Substitutions in an antibody Fv against a bacterial bAvd-like domain-containing protein

The starting design was an antibody Fv that sat across a helical face of a bacterial bAvd-like domain-containing protein, with both chains touching it. All structures and binding effects described here were predicted by computation, not measured in a laboratory.

Target: MSYKNSSSKSDHTHTHARAHTHTDSIFDIPIFAKLYEFYKNLSVYILSFPKIKRYTIGQKLDKTTLEIFKNIISAAYISGEQKLPAIEKAITNVNFLKILIRLAKDTKALDNKKYILLEQDLQEIGRMLGGWKKSVSKEGTF

Starting design: VH: QVQLQESGPGLVKPSQTLSLTCTVSAYSKSDFYYWNWIRQHPGKGLEWIGYIESWGSTDYNPSLKSRVTISRDTSKNQFSLKLSSVTAADTAVYYCARSESLASDASWGQGTTLTVSS VL: DIQMTQSPSSLSASVGDRVTITCRASQNINYALAWYQQKPGKVPKPLIYSRNKLQSGVPSRFSGSGSGTDFTLTISSLQPEDVATYFCHQVYDYPFTFGAGTKLELK

Computed backbone of the complex, before any changes:
């Protein structure tokens, strides 16, 4: 999937439109919306983990997901190539989540359908991050 | 771009164990893959057999689970399928496939025909 | 197991025609539906994932729609190279299962 920075300019008002066209809100960024939905599902699923797993792998799942939110927010407010470190951290954390949800499945904290759903969501989020990284890298090349 | 190539005996007698190997020639730096086996029966039916993932965990089609073993040899960039107690119903083209996700993003090999015949 | 029922089993169409192939799941699979294309003598190739997202390199004349149990693959303007068998594939629950295929031919 492709990512877009909303950078269109329309000088129809007295807006001093600079490059960061925050069209409406952070929720309008597709990757943020997808991660938000992922977290809502994950948080419900963690409640069903065995208690010990909830406080071990469940806490790690939760914490790592919140780190990805922070990485995306940071990248959204940084210009140009300076976005790359935040995007790369987000990609690393998504890859770590893929491992963590498999561990949760293999140790019976997470059932098969829930694993499949979360895995597919994480793959889509990873595709969005990869596209974002590629877009920023092209800009940096010019 | 990843390349996958299946190899196997072509012909196996009933009750024997089928053994197939998939050799992966291009090496991706991605940390997490599913290494799948899928077969296509005469008359066009596709059937997912199972996978082994990067950590060595497996999931198998329940209809085949008692007869299937999927394994990896990471030193040779290979993964393998063993299917025991074969019958004529196991005659098919067998494909290996690598995916990064369960969302059907797999890269498929060329397939190898396996015939079970007396 | 989730059964995937495709219709029609075969169809013939002319270049330029709009082609519609349907797939029905035996239970709700939300958006977890993929389409594969298998050209004659070739291996199956992924075409669409998550019901309506095109794989890289797939022409924009292909589209997917539906949710729940009923799904559609559409080719807006058939081209000669689209002669193939098309399979739907659910990735909602183990075991992942395929439809029986729809064979598309030129008139």
């Amino acid at each position: 999937m492709s990512y877009k920075n909303s950078s269109s300019k329309s000088d129809h008002t007295h807006t001093h439109a600079r490059a960061h066209t925050h069209t409406d809100s952070i929720f309008d960024i597709p990757i943020f919306a997808k991660l938000y939905e992922f977290y809502k599902n994950l948080s419900v699923y963690i409640l069903s983990f065995p208690k010990i797993k909830r406080y071990t792998i469940g806490q790690k799942l939760d914490k790592t997901t919140l780190e990805i939110f922070k990485n995306i927010i940071s990248a959204a407010y940084i210009s140009g190539e300076q976005k790359l470190p935040a995007i790369e951290k987000a990609i690393t954390n998504v890859n770590f989540l893929k491992i963590l949800i498999r561990l949760a499945k293999d140790t019976k904290a997470l059932d098969n359908k829930k694993y499949i759903l979360l895995e597919q969501d994480l793959q889509e989020i990873g595709r969005m991050l990869g596209g974002w990284k590629k877009s920023v890298s092209k800009e940096g090349t010019f | 771009q990843v390349q996958l190539q299946e190899s196997g005996p072509g012909l196996v007698k009933p009750s024997q164990t089928l053994s197939l190997t998939c050799t992966v020639s291009a090496y991706s730096k991605s940390d997490f893959y599913y290494w799948n086996w899928i077969r296509q029966h005469p008359g066009k039916g596709l059937e997912w057999i199972g996978y082994i993932e990067s950590w060595g965990s497996t999931d198998y089609n329940p209809s085949l689970k008692s007869r299937v073993t999927i394994s990896r040899d990471t030193s040779k960039n290979q993964f393998s399928l063993k299917l025991s107690s074969v019958t004529a119903a196991d005659t098919a083209v067998y494909y290996c496939a690598r995916s990064e996700s369960l969302a059907s993003d797999a890269s498929w090999g060329q397939g190898t025909t396996l015939t079970v015949s007396s | 197991d989730i059964q995937m029922t495709q219709s029609p089993s075969s169809l013939s169409a002319s270049v330029g025609d709009r082609v519609t192939i349907t797939c029905r799941a035996s239970q709700n699979i939300n958006y977890a539906l993929a389409w594969y294309q298998q050209k004659p003598g070739k291996v199956p190739k992924p075409l669409i994932y998550s019901r309506n997202k095109l794989q890289s390199g797939v022409p924009s004349r292909f589209s997917g729609s539906g949710s729940g149990t009923d799904f559609t693959l559409t080719i807006s303007s058939l081209q000669p190279e689209d002669v193939a068998t098309y399979f739907c594939h659910q990735v909602y629950d183990y075991p992942f299962t395929f439809g029986a295929g729809t064979k598309l031919e030129l008139k």

Numbering is sequential along each chain. H: and L: mark the antibody's heavy and light chains, and residues without a prefix belong to the target.

CDR-H2 lay against I99, R102, K105 and D106, while CDR-H3 reached from Y115 to R127. CDR-L3 covered N112, K113 and I116, and L:K53 formed a salt bridge with E124. Each variant was compared with the parent sequence, meaning the best design up to that point.

1. L:Y94->N, in CDR-L3, was predicted to be severely damaging. The tyrosine had packed against K105, N112 and I116, and with asparagine the Fv could not be placed reliably. A small polar side chain probably could not span those residues as the broad ring did.

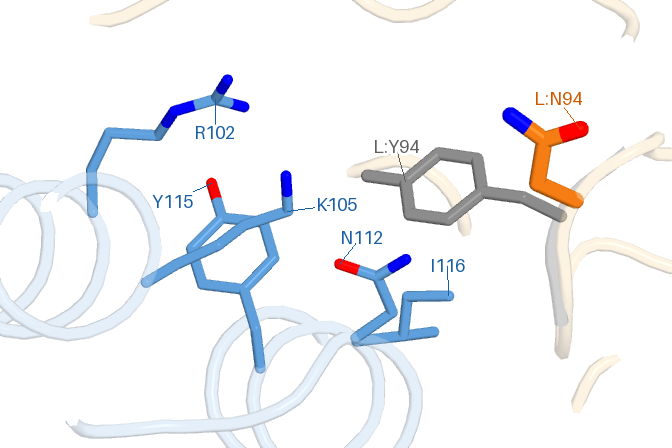
L:Y94->N, with the variant laid onto the earlier pose, showing the old side chain in gray, the new one in orange and target residues including K105, N112 and I116 in blue. Each close-up shows one of several predicted models, with close polar atoms joined by dashes; the text counts only contacts that most of the models share.

2. With H:L102->F, in CDR-H3, predicted binding was weaker. Phenylalanine still touched Y115, I116 and E119, but the leucine's backbone hydrogen bond to E119 disappeared, as did the contacts of H:D105 and L:Y49 with R127. In these surroundings, the larger ring may have nudged the loop out of position.

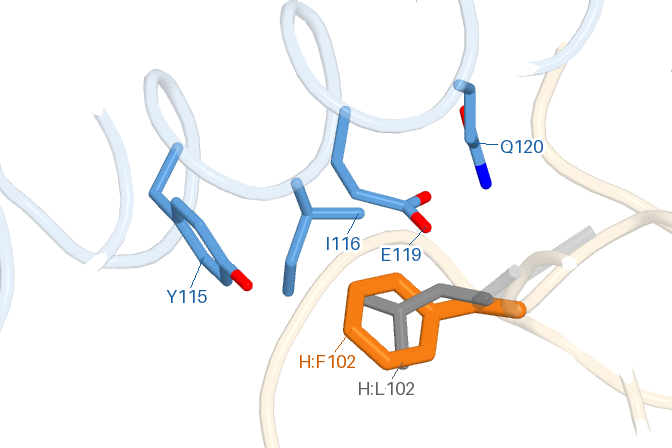
H:L102->F beside Y115, I116, E119 and Q120.

3. L:Y92->W, in CDR-L3, gave a predicted loss. Tyrosine had rested on K113, whereas tryptophan lay against L117. The pose shifted and H:L102 lost touch with I116, suggesting that the bulkier ring fitted only at the expense of central packing.

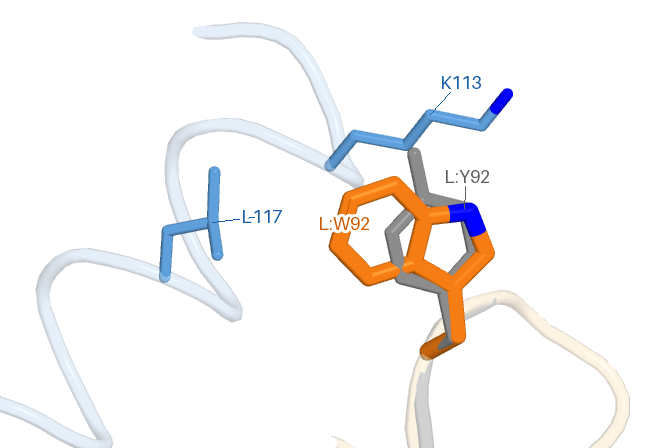
L:Y92->W near K113 and L117, with the old binder laid onto the new pose.

4. H:W55->F, in CDR-H2, was predicted to be advantageous and was carried forward. Both rings packed on I99, while H:D105 and L:Y49 lost their contacts with R127. The smaller ring may have fitted the isoleucine more comfortably, although the contacts alone did not explain the gain.

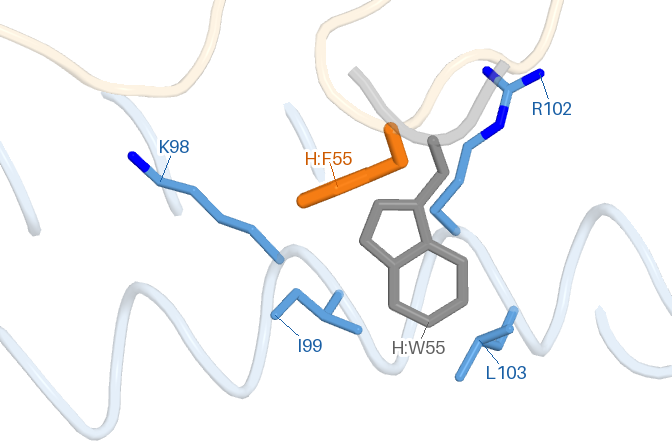
H:W55->F beside K98, I99, R102 and L103.

5. L:Y94->L brought a large predicted loss. No dependable pose remained to replace the tyrosine's packing on K105, N112 and I116. Since both leucine and asparagine fell short, the position probably needed the reach or flat face of tyrosine, and hydrophobicity alone was insufficient.

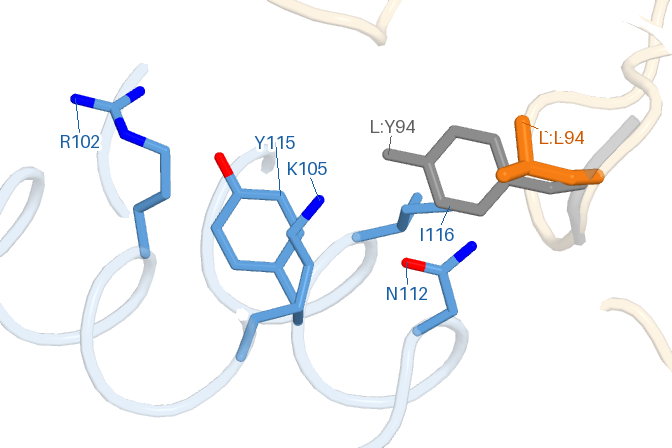
L:Y94->L near K105, N112 and I116.

6. Predicted binding was much weaker with H:S101->H, in CDR-H3. The serine had sat against Q123, and the histidine variant had no convincing placement. There may have been too little room for a ring between the loop and the helix.

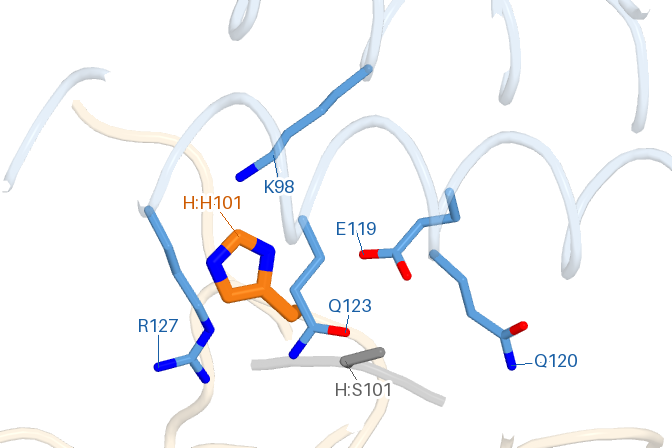
H:S101->H among target residues including E119, Q120 and Q123.

7. L:D93->H, in CDR-L3, was predicted to be strongly damaging. Aspartate had packed against K113, and with histidine the pose became uncertain. Although there had been no salt bridge, a negative charge may have suited the neighbouring lysine, or the short side chain may have helped shape the loop.

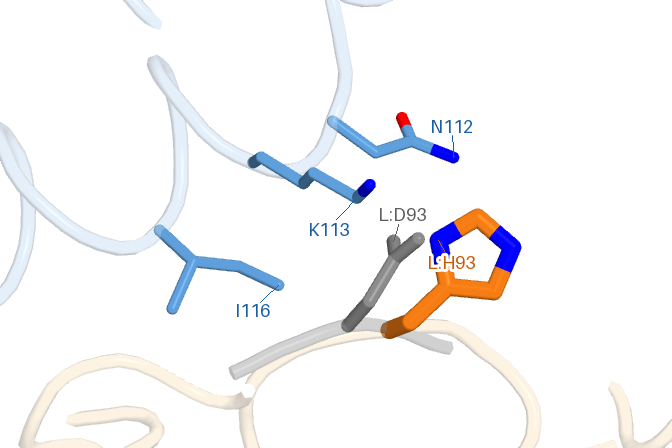
L:D93->H near N112, K113 and I116.

8. A large predicted loss followed H:Y34->N, in CDR-H1. The tyrosine had hydrogen-bonded to Y115 and E119 and also packed on E119, while asparagine yielded no reliable complex. It could form hydrogen bonds in principle, but probably lacked the length and packing surface needed here.

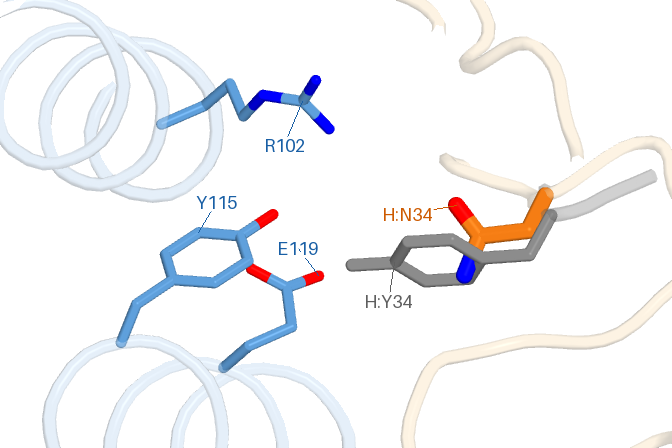
H:Y34->N near R102, Y115 and E119.

9. H:W35->L, in CDR-H1, produced a predicted gain and joined H:W55->F in the parent sequence. Neither tryptophan nor leucine touched the target consistently, but the framework residue L:Y49 regained its packing on R127. The effect was presumably indirect, perhaps through the way the heavy-chain loops were supported.

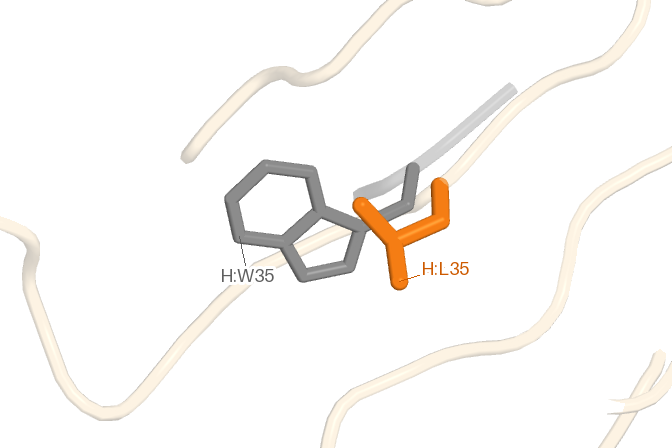
H:W35->L, with no target residue close enough to be drawn.

10. H:Y51->K, in CDR-H2, made predicted binding far weaker. The tyrosine's hydrogen bond to R102 gave way to a positive charge beside that arginine, a likely source of repulsion. H:E53 moved away from the like-charged D106, gaining a salt bridge with R102 and a hydrogen bond to Y115. That evidently did not compensate, and H:Y34 lost its bond to Y115 while H:F55 came off I99.

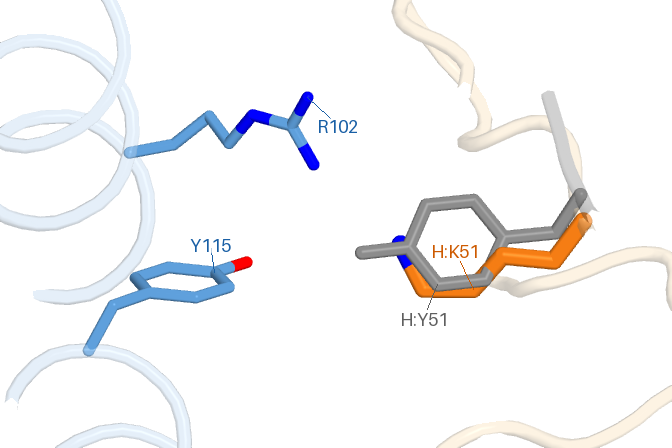
H:Y51->K beside R102 and Y115.

11. L:Y92->F was predicted to be tolerated, with no clear change, so the parent sequence stayed. Phenylalanine packed on K113 as tyrosine had, and the salt bridge from H:D105 to R127 returned. Taken with the tryptophan variant, this suggested that ring size mattered more than the hydroxyl.

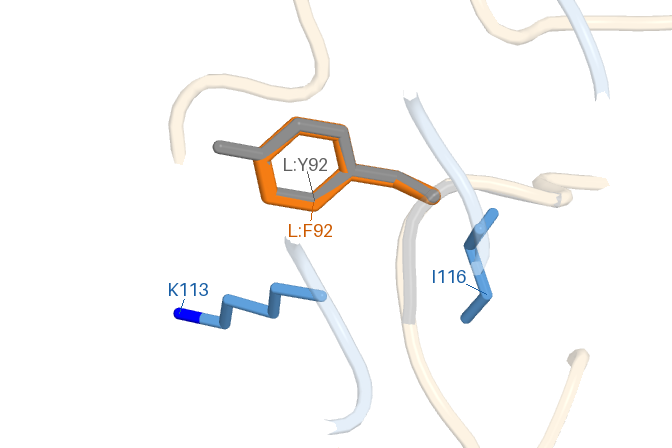
L:Y92->F beside K113 and I116.

12. H:Y34->F/H:L102->F/L:A32->T was predicted to be advantageous, and all three substitutions were kept. H:F34 gave up the tyrosine's hydrogen bonds but still packed on E119. H:F102 retained the leucine's contacts, this time including the backbone bond to E119, and also reached Q120. In CDR-L1, L:T32 rested on Q120, which alanine had only grazed.

Elsewhere, H:S101 gained a hydrogen bond to E119, the H:A103 backbone bonded to R127 and L:Y31 packed on L117, while the H:E100 backbone lost its bond to Q123. Closer packing around Q120 may have helped, but no single substitution could be credited. H:L102->F alone had been a predicted loss in an earlier parent sequence, so its effect may have depended on its surroundings.

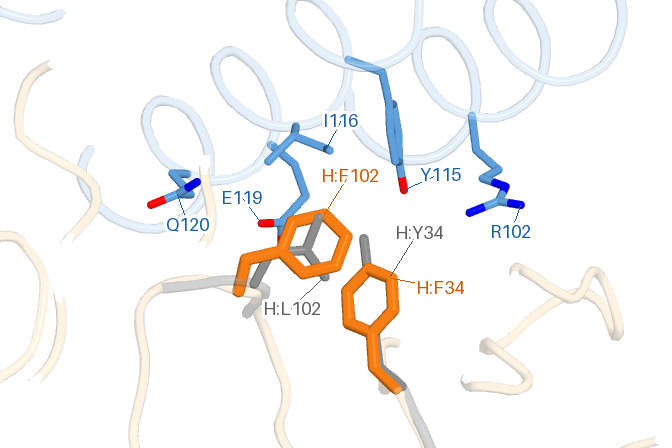
H:L102->F and H:Y34->F among R102, Y115, I116, E119 and Q120.

13. L:N30->F, in CDR-L1, left predicted binding about the same and was not retained. Asparagine had only brushed L117, and phenylalanine made no lasting contact. At this edge of the interface, the added ring apparently found nothing to rest on.

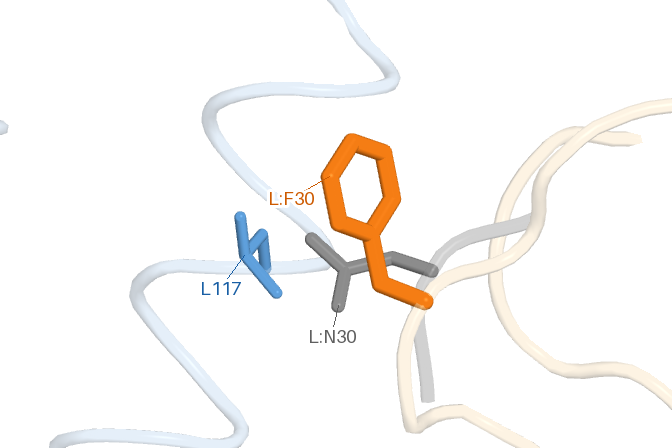
L:N30->F near L117.

14. H:S104->A, in CDR-H3, was predicted to be neutral, leaving the parent sequence unchanged. Both residues made only glancing contact with Q123 and R127, so the serine hydroxyl seemed to contribute little.

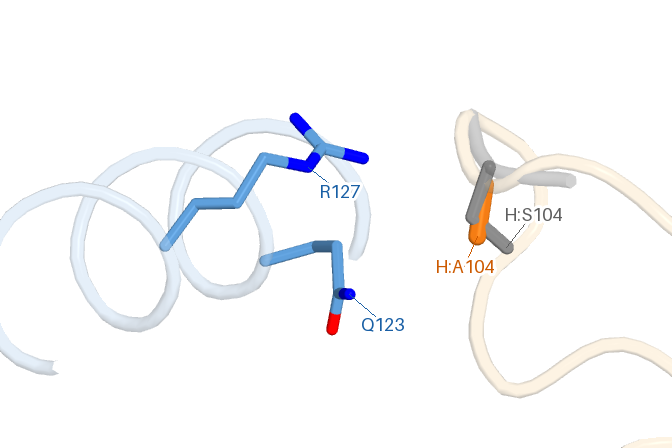
H:S104->A near Q123 and R127.

15. H:A103->D, in CDR-H3, was predicted to be damaging. Alanine had packed on Q120 and bonded to R127 through its backbone, whereas aspartate lost that bond and scarcely reached Q120. The bonds from H:S101 and H:F102 to E119 also went, along with L:Y31's packing on L117. A larger, charged side chain probably disturbed the loop's close fit, despite the nearby arginine.

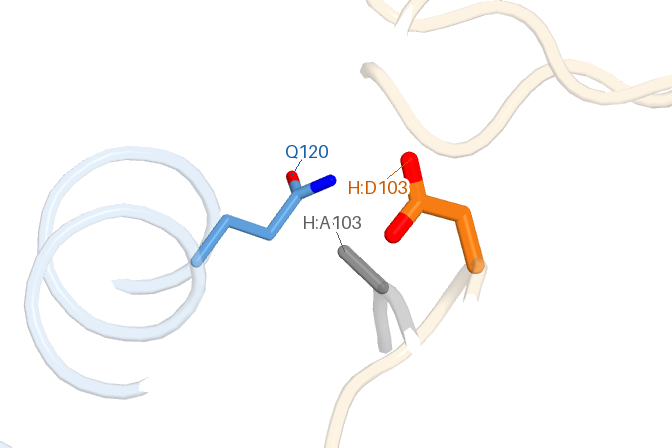
H:A103->D beside Q120.

The best design overall was variant 12, carrying H:Y34->F/H:W35->L/H:W55->F/H:L102->F/L:A32->T. Its predicted binding was much stronger than that of the starting design, and its interface was modelled with confidence.

Final design: VH: QVQLQESGPGLVKPSQTLSLTCTVSAYSKSDFYFLNWIRQHPGKGLEWIGYIESFGSTDYNPSLKSRVTISRDTSKNQFSLKLSSVTAADTAVYYCARSESFASDASWGQGTTLTVSS VL: DIQMTQSPSSLSASVGDRVTITCRASQNINYTLAWYQQKPGKVPKPLIYSRNKLQSGVPSRFSGSGSGTDFTLTISSLQPEDVATYFCHQVYDYPFTFGAGTKLELK

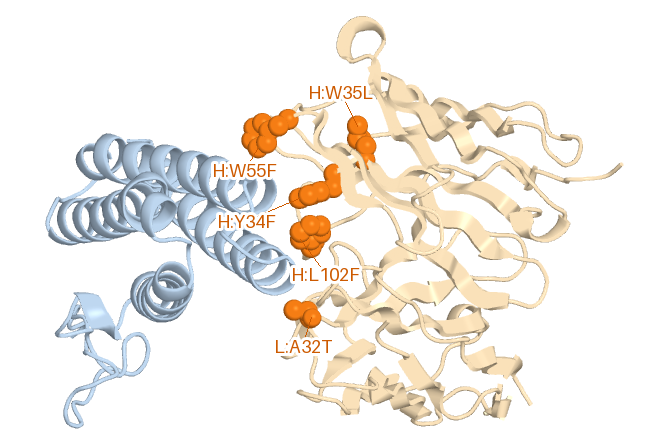
The final complex, with the target in pale blue, the binder in pale orange and the side chains that differ from the start as orange spheres.

For this target, the predictions favored aromatic packing along the helices: tyrosine at L:94 across K105, N112 and I116, tyrosine or phenylalanine at L:92 against K113, and phenylalanine at H:55 on I99. They favored a ring at H:34 against E119, with phenylalanine there and at H:102 accompanied by L:T32 at Q120. Small residues suited H:101 and H:103, as did aspartate at L:93 and, away from the contact surface, leucine at H:35. The basic R102 and K105 patch was met by a hydrogen bond from H:Y51 and salt bridges from H:D59, though the latter position was never varied.

The predictions argued against small or aliphatic replacements at L:94, asparagine at H:34, tryptophan at L:92, histidine at H:101 or L:93, aspartate at H:103 and a positive charge facing R102. The substitutions tried at the peripheral L:30 and H:104 made little predicted difference.